The target is hypoxanthine phosphoribosyltransferase from Rikenellaceae.

Target sequence: MAENIERIKLLDRKFKTMIPADEIDKAVQRVADQLNERYEGKTPIFLGVLSGAFLFLSDLVRKTKFDCRLAFVKISSYEGTQSTGQVKQHLGIDFDIEGKDIIIVEDIVETGHSMNYLLDYLKERKPASISICTLFFKPEKFLYEYNIDYVAMPIGNEFIVGYGLDYNQIGRNLKDIYVLDED

Starting nanobody, numbered sequentially along the chain: EVQLVESGGGLVQPGRSLTLSCAASGFTVSDYMVGWYRQAPGKQRELVALIHFDNIVYADSVKGRFTISRDNAKNSIYLQMNSLRPEDTALYYCAKINNPYDENSWENKTYWGQGTQVTVSS

The predicted pose of the binder on its target:
């Protein structure tokens, strides 16, 4: 049965259904199945990248069949000391990952710059492994050569919202993925 | 051992069509993100098309003109190129993009074929 196309307005922009929630769930289940095979008998750390990945991570971990730990980071810029009156936040990683299996969970990888920064940062802490798990991947935008281990859905250059992804901080709670529908 | 062997390139006139083939071995094409990239002289390698399970993605420059397909029985992928333009001239590579069983995701694990030349010229 085909899903109904819903049109919505978020602030000043119009959107329409692109990927319904049941198709998202199927793609998340496929990724979970891959993780269940790879991490059988292991206890990896899921490292969720805030804020957009929170729904994907939540649904993903509840479909896994291995013990795991959860941690979170928020990527921010660093501007030096507090002498300027503005403090940059670090990645916020203050736990021991040496010798651990890490699964980075992201909502979308586009250019790959932020993921490359995170990957380099984690490598210096000598984990046993790092895997990249993303809900969406924009291969045409991607500027790097590192491997994206788990991809739920590759997409084109569409601007999308829902299921954790936002427009101006709005729309993360939408159950479906919507694409910008400008006429 | 992962191998990707492209074929079907050649010299064609603008507006004509060409079909590229990629025979894969060492992995099952339906289980991975696979597709076509191209590199024109003096330019960086760029995406043309990808297929991953039921999802297909095209670069904007080829949408509506190129079609990627997969034949699971032959473990092969294809690129049907219609309405070819001189700017489509490039070395076309078949690629296996992701490797979910490799522990070293920060390393380049994309597997490439040797490429097949497509030249669009009058």
């Amino acid at each position: 049965m085909a899903e109904n196309i819903e049109r919505i307005k978020l602030l000043d922009r119009k959107f329409k259904t692109m990927i319904p929630a049941d198709e998202i769930d199927k793609a998340v289940q496929r990724v979970a199945d891959q993780l269940n095979e790879r991490y059988e008998g292991k206890t990896p750390i899921f490292l969720g990248v805030l804020s957009g990945a929170f729904l994907f991570l939540s649904d993903l971990v509840r479909k896994t069949k291995f013990d795991c730990r959860l941690a979170f980071v928020k990527i921010s810029s660093y501007e030096g000391t507090q002498s300027t009156g503005q403090v940059k936040q670090h990645l916020g990683i203050d736990f021991d990952i040496e010798g651990k299996d890490i699964i980075i969970v992201e909502d979308i990888v586009e250019t790959g710059h932020s993921m490359n920064y995170l990957l380099d940062y984690l490598k210096e802490r000598k984990p046993a492994s790092i895997s990249i798990c993303t809900l969406f991947f924009k291969p045409e935008k991607f500027l790097y050569e590192y491997n994206i281990d788990y991809v739920a859905m590759p997409i084109g250059n569409e601007f999308i919202v829902g299921y954790g992804l936002d427009y101006n901080q709005i729309g993360r709670n939408l159950k479906d993925i919507y694409v910008l529908d400008e006429d | 051992e992962v191998q990707l062997v492209e074929s079907g390139g050649g010299l064609v006139q603008p507006g004509r069509s060409l079909t590229l083939s990629c025979a894969a071995s060492g992995f099952t094409v339906s289980d991975y993100m696979v597709g076509w990239y191209r590199q024109a002289p003096g330019k960086q390698r760029e995406l043309v098309a990808l297929i991953h399970f039921d999802n297909i993605v095209y670069a904007d420059s080829v949408k509506g003109r190129f079609t990627i397909s997969r034949d699971n029985a032959k473990n092969s992928i294809y690129l049907q190129m219609n309405s070819l333009r001189p700017e489509d001239t490039a070395l076309y590579y078949c690629a296996k993009i992701n490797n979910p069983y490799d522990e070293n995701s920060w390393e380049n694990k994309t597997y490439w074929g040797q490429g097949t030349q497509v030249t669009v010229s009058s």

Every structure and every change in binding described here comes from prediction, and none from measurement.

What happens when the binder takes N55L, V57H and S105W together? In CDR2, N55 rests on the target's P154, and V57 on P154 and I155. In CDR3, S105 hydrogen-bonds to the target's D149 and to the backbone of I130 and N147. The modelled interaction gets much weaker, and the starting design remains the current lead. The variant cannot be placed reliably on the target. Tryptophan may be too bulky for the serine's niche, though any of the three substitutions could contribute.

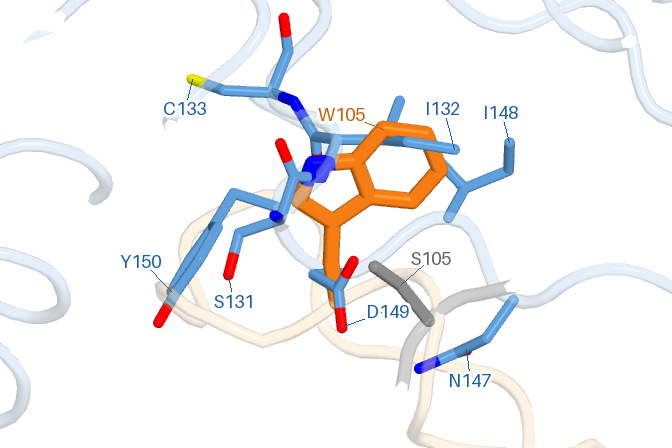
S105W overlaid on the earlier pose near target I132, N147 and D149, with the old side chain gray, the new one orange and target residues blue. Here and below, any dashes link polar atoms that lie close in one sampled model; the text counts only contacts that most of the models share.

How does N99D fare alone? The binder's N99, in CDR3, hydrogen-bonds through its backbone to the target's N147. The variant scores far below the current lead, with no dependable binding position. Aspartate could make the same backbone bond, so the trouble may be its negative charge, close to the target's D149.

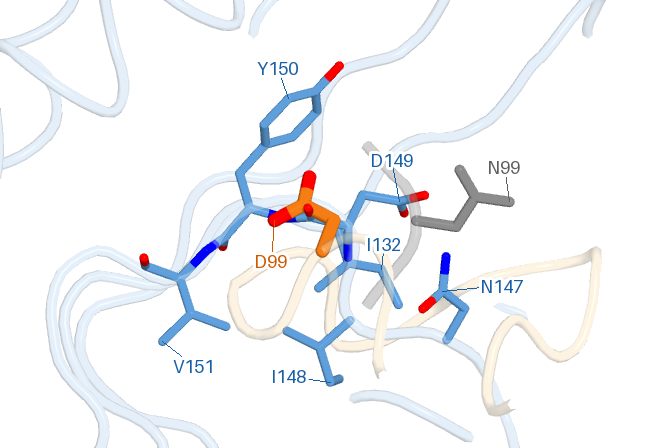
N99D overlaid on the earlier pose, with target N147, D149 and Y150.

What does F53Q do in CDR2? The binder's F53 lies against the target's R30. This substitution is expected to hurt badly, and it leaves the arrangement of the complex uncertain. An aromatic ring offers arginine a broad, flat surface, which a flexible, polar glutamine probably cannot replace.

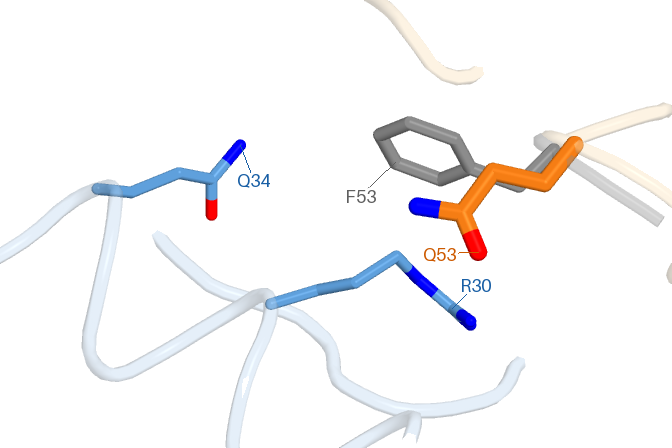
F53Q overlaid on the earlier pose, beside target R30 and Q34.

What about pairing N55R with N104F? The binder's N55 touches the target's P154, while N104, in CDR3, has no consistent partner. The pair is predicted to bind more tightly and becomes the current lead. R55 forms a salt bridge with the target's E23, lies along M153 and P154, and hydrogen-bonds to the P154 backbone. Nearby, binder H52 gains a hydrogen bond to the backbone of target V151, and binder D54 a salt bridge with target R30. F104 still has no steady contact, so arginine's reach and charge are the likelier explanation, although this step does not separate the two.

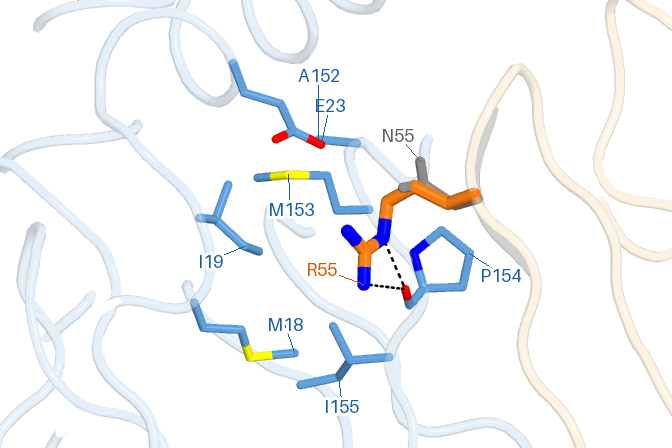
N55R with target E23, M153 and P154.

Where do I97L and Y101F take the design? Both are in CDR3, where I97 grazes the target's N147 and Y101 hydrogen-bonds to its E37. The result scores below the current lead. L97 only brushes target F137 and N147, and F101 only brushes R38, though binder N108 gains a backbone hydrogen bond with N147. Removing the tyrosine hydroxyl, and with it the bond to E37, is a plausible cost, but I97L may share the blame.

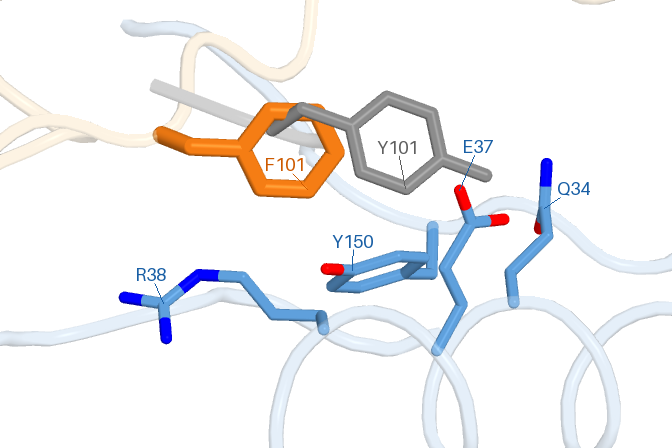
Y101F with target E37, R38 and Y150.

What follows from P100A and W106S in the same loop? The binder's P100 sits against the target's Y150 and makes a backbone hydrogen bond to it, while W106 covers target K123 and I130. Predicted binding is much weaker, and no trustworthy complex emerges. Proline restrains a loop and tryptophan buries a large surface, so this step may sacrifice both shape and packing.

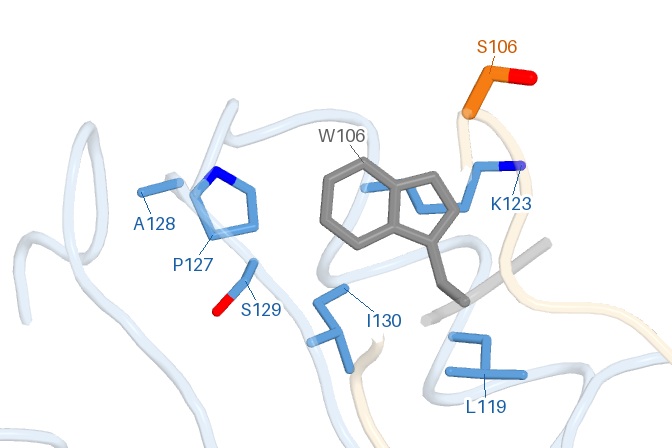
W106S overlaid on the earlier pose, near target K123, P127 and I130.

How does F53Q behave alongside N98I? The binder's F53 leans on target R30, and N98, in CDR3, hydrogen-bonds to the backbone of target D149. This combination scores far below the current lead, and its contacts cannot be read with confidence. Isoleucine has no side-chain group for hydrogen bonding, but F53Q was already damaging alone, so the effect of N98I is unclear.

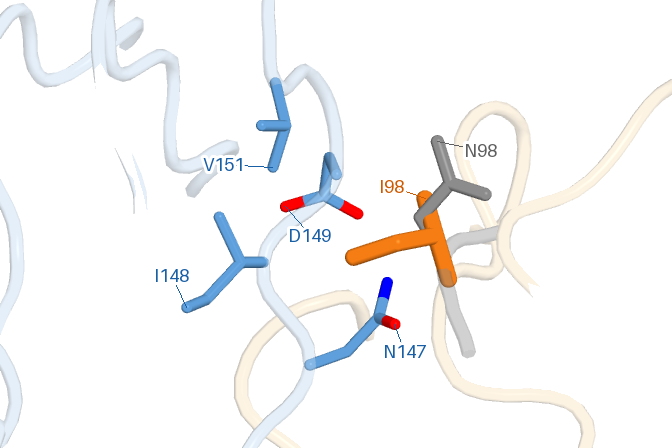
N98I with target N147, D149 and V151.

What if F53L, R55S and N99S arrive at once? The binder's F53 meets target R30, R55 engages E23, M153 and P154, and the N99 backbone bonds to N147. The modelled interaction weakens sharply, leaving the binder without a well-defined placement. Serine has neither the length nor the charge to replace R55's salt bridge, which is one possible cause among three substitutions.

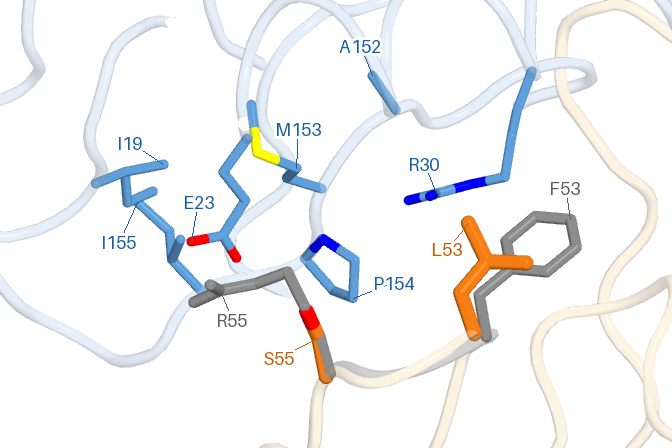
R55S and F53L overlaid on the earlier pose, with target E23, R30 and P154.

What does reversing a CDR3 charge with E103R do? The binder's E103 makes only glancing contact with the target's S129. The variant is predicted to bind more weakly. R103 skims target E145 and N147 without forming a salt bridge, and binder R55 loses its packing against P154. A loss in another loop suggests that the substitution shifts how the whole binder sits.

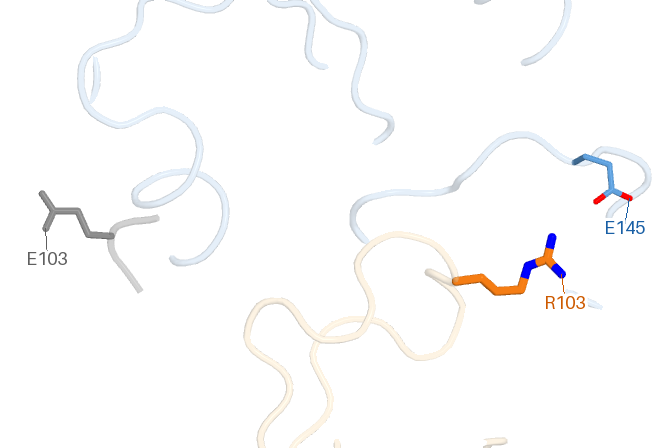
E103R near target E145, with the old binder overlaid on the new pose.

How do F53Y and a return to asparagine, R55N, compare with the current lead? The binder's F53 rests on target R30, while R55 bridges to E23 and lies over M153 and P154. Together they are expected to hurt. Y53 keeps the R30 contact, but N55 just grazes R30 and M153. The bonds from binder H52 to target V151 and from binder D54 to target R30 also disappear. With F104 still present, this supports the idea that R55 organizes CDR2, though the tyrosine may play a part.

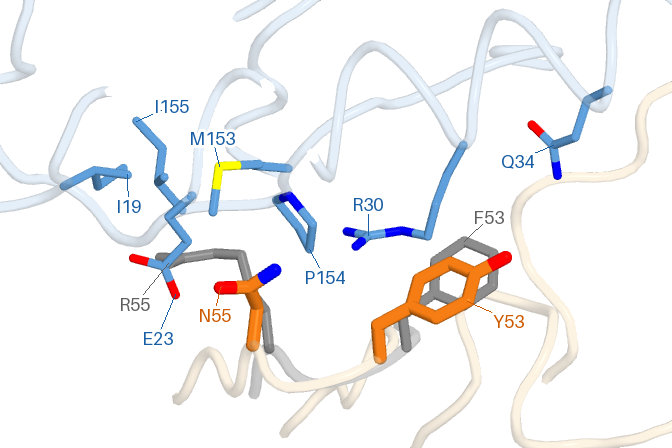
R55N and F53Y with target E23, R30 and M153.

What comes of A59F with S105A? The binder's A59, at the end of CDR2, lightly touches target E140. S105 nestles against target I130 and hydrogen-bonds to its backbone and to D149. The pair scores far below the current lead and yields no reliable structure of the complex. Alanine lacks serine's hydrogen-bonding hydroxyl, and phenylalanine may crowd E140, so either could be responsible.

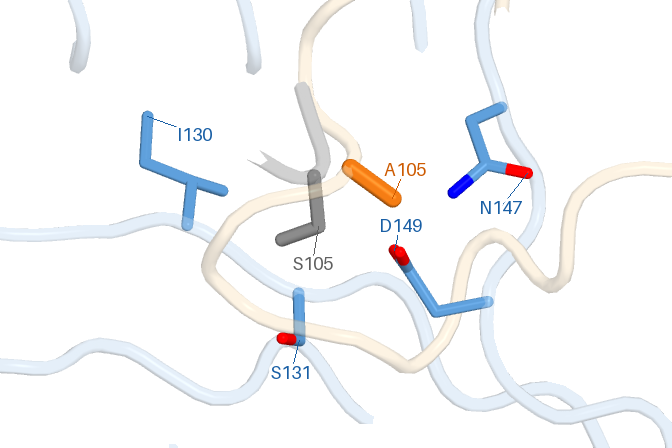
S105A overlaid on the earlier pose, with target I130, N147 and D149.

What is the effect of D54N, V57L and Y101I? The binder's D54 pairs with target R30 while sitting near the like-charged E23. V57 contacts target P154 and I155, and Y101 bonds to target E37. The variant is predicted to bind far more weakly, and where it would sit is unclear. Any relief of repulsion from E23 may be outweighed by giving up a salt bridge and the tyrosine hydroxyl, and leucine may also fit differently from valine.

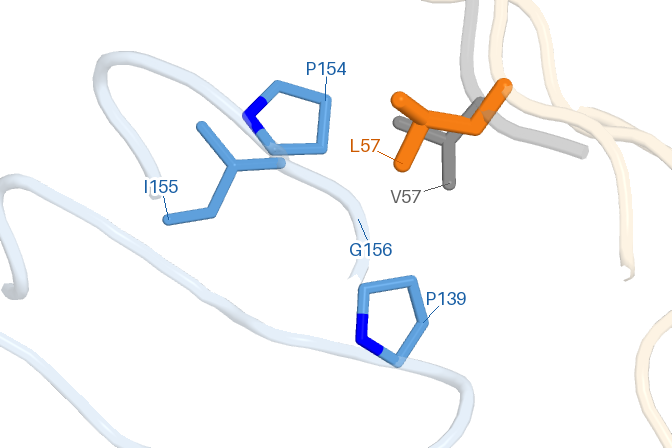
V57L with target P139, P154 and I155.

What happens when N108G removes a CDR3 side chain? The binder's N108 lies against the target's E145 and hydrogen-bonds to it. The modelled interaction gets stronger, making this the current lead. G108 has only faint contact with target E145 and N147, but binder F104 now settles against target I130. Glycine's backbone freedom may let the loop seat itself better, at the affordable price of a hydrogen bond.

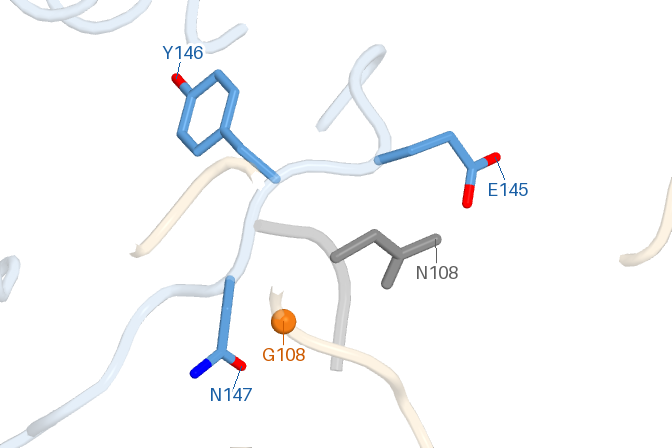
N108G with target E145, Y146 and N147.

Does one extra methylene, N98Q, make a difference? In the current lead, the binder's N98 only skims target N147, I148, D149 and V151. The substitution is expected to hurt greatly, and no convincing binding position is found. Such light contacts do not explain so large a drop, although the longer side chain may simply lack room.

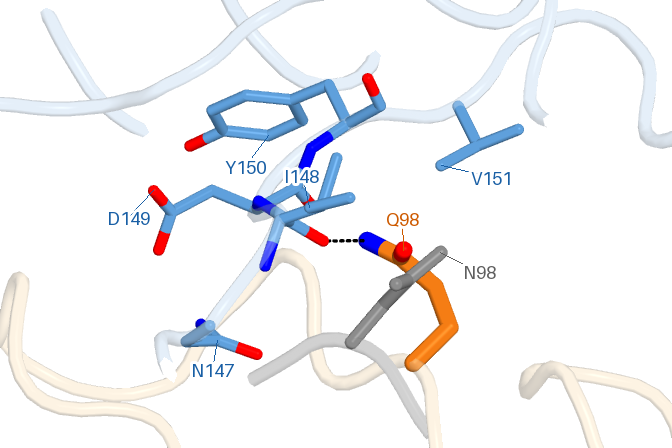
N98Q with target N147, I148, D149 and V151.

How does CDR3 respond to D102S, E103D and T110I? The binder's D102 grazes target R38, E103 pairs backbone to backbone with target I130, and T110 has no lasting contact. This variant scores above the current lead and replaces it. S102 hydrogen-bonds to target N147 and D149, while D103 keeps the I130 bond and adds a salt bridge with R38. Binder Y101 gains packing against target E37 and a backbone bond to Y150, although binder D60 loses its backbone bond to E140, and F104 its contact with I130. A neutral serine probably approaches D149 more easily than aspartate can. I110 still has no steady partner, but no substitution here can be credited alone.

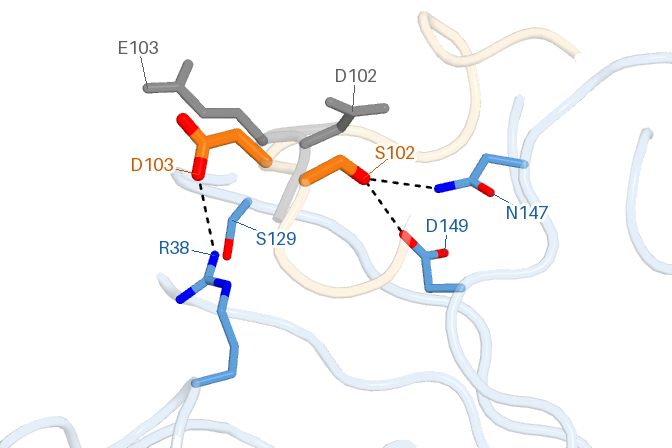
E103D and D102S with target R38, S129, N147 and D149.

What does S105E do on its own? The binder's S105 now hydrogen-bonds to target D149 and the backbones of I130, I132 and N147, and also sits against I132. The modelled interaction becomes much weaker. E105 holds no steady contact, binder Y101 and D103 lose their backbone bonds to the target, and H52 loses its packing against V151. New contacts from binder W106, K109 and I110 to target L119, N147 and E145, respectively, do not compensate. Glutamate is probably too long for this niche and repelled by D149.

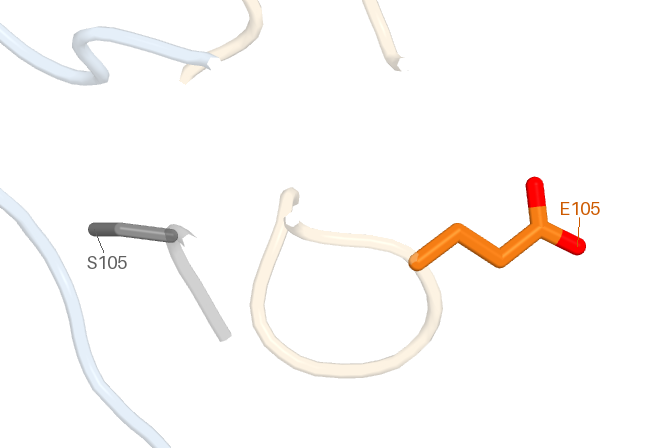
S105E, with the old binder overlaid on the new pose.

What about A59T combined with P100N? The binder's A59 brushes target E140, and P100 rests on target Y150. This step scores far below the current lead. T59 gains a hydrogen bond to E140, but N100 has no stable contact, binder Y101 lets go of target E37, and binder D60 loses its bond to target N157. Losing proline's rigidity plausibly unsettles CDR3, though A59T may also contribute.

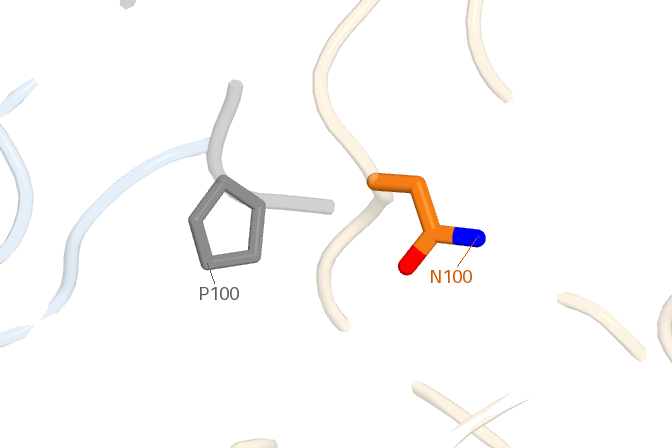
P100N, with the old binder overlaid on the new pose.

The best design overall carries N55R, D102S, E103D, N104F, N108G and T110I. It is predicted to bind much more tightly than the starting nanobody, and its interface is modelled with confidence.

Final sequence: EVQLVESGGGLVQPGRSLTLSCAASGFTVSDYMVGWYRQAPGKQRELVALIHFDRIVYADSVKGRFTISRDNAKNSIYLQMNSLRPEDTALYYCAKINNPYSDFSWEGKIYWGQGTQVTVSS

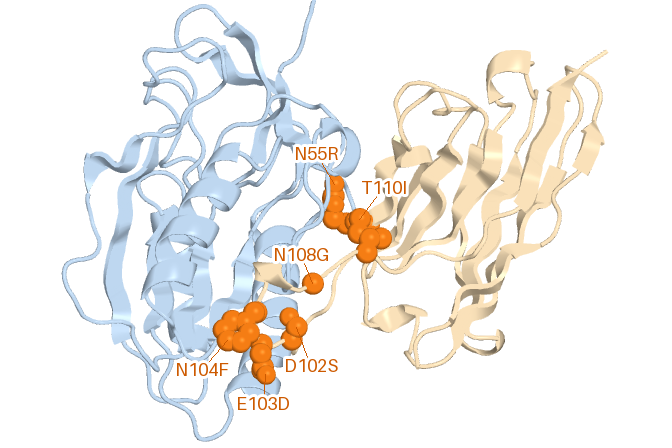
The final complex, with the target pale blue, the binder pale orange and side chains that differ from the start as orange spheres.

So what does this target want? The predictions favor a CDR3 that lies close against the target's backbone at I130 to I132 and N147 to Y150. That calls for compact polar side chains on the binder: serine at 105, asparagine at 98 and 99, and probably serine at 102. Glycine is preferred to asparagine at 108. With less direct evidence, the models also favor binder P100 against target Y150, the Y101 hydroxyl for E37, an aspartate at 103 for R38, and aromatics at 104 and 106 to cover target K123 and P127 to I130.

In CDR2, the favored pattern is an aromatic ring at 53 and an acid at 54 for the target's R30, with arginine at 55 reaching its E23. Binder M33, L47, L50, H52 and V57 cover the largely nonpolar surface around target F137, P139 and P154, though none is tested alone.

The predictions argue against lengthening the binder's side chain at 98 or 105, putting an acid at 99 or 105 near the target's D149, reversing the charge at 103, or trading the ring at 53 for glutamine. Even substitutions as conservative as N98Q and N99D are expected to cost a great deal.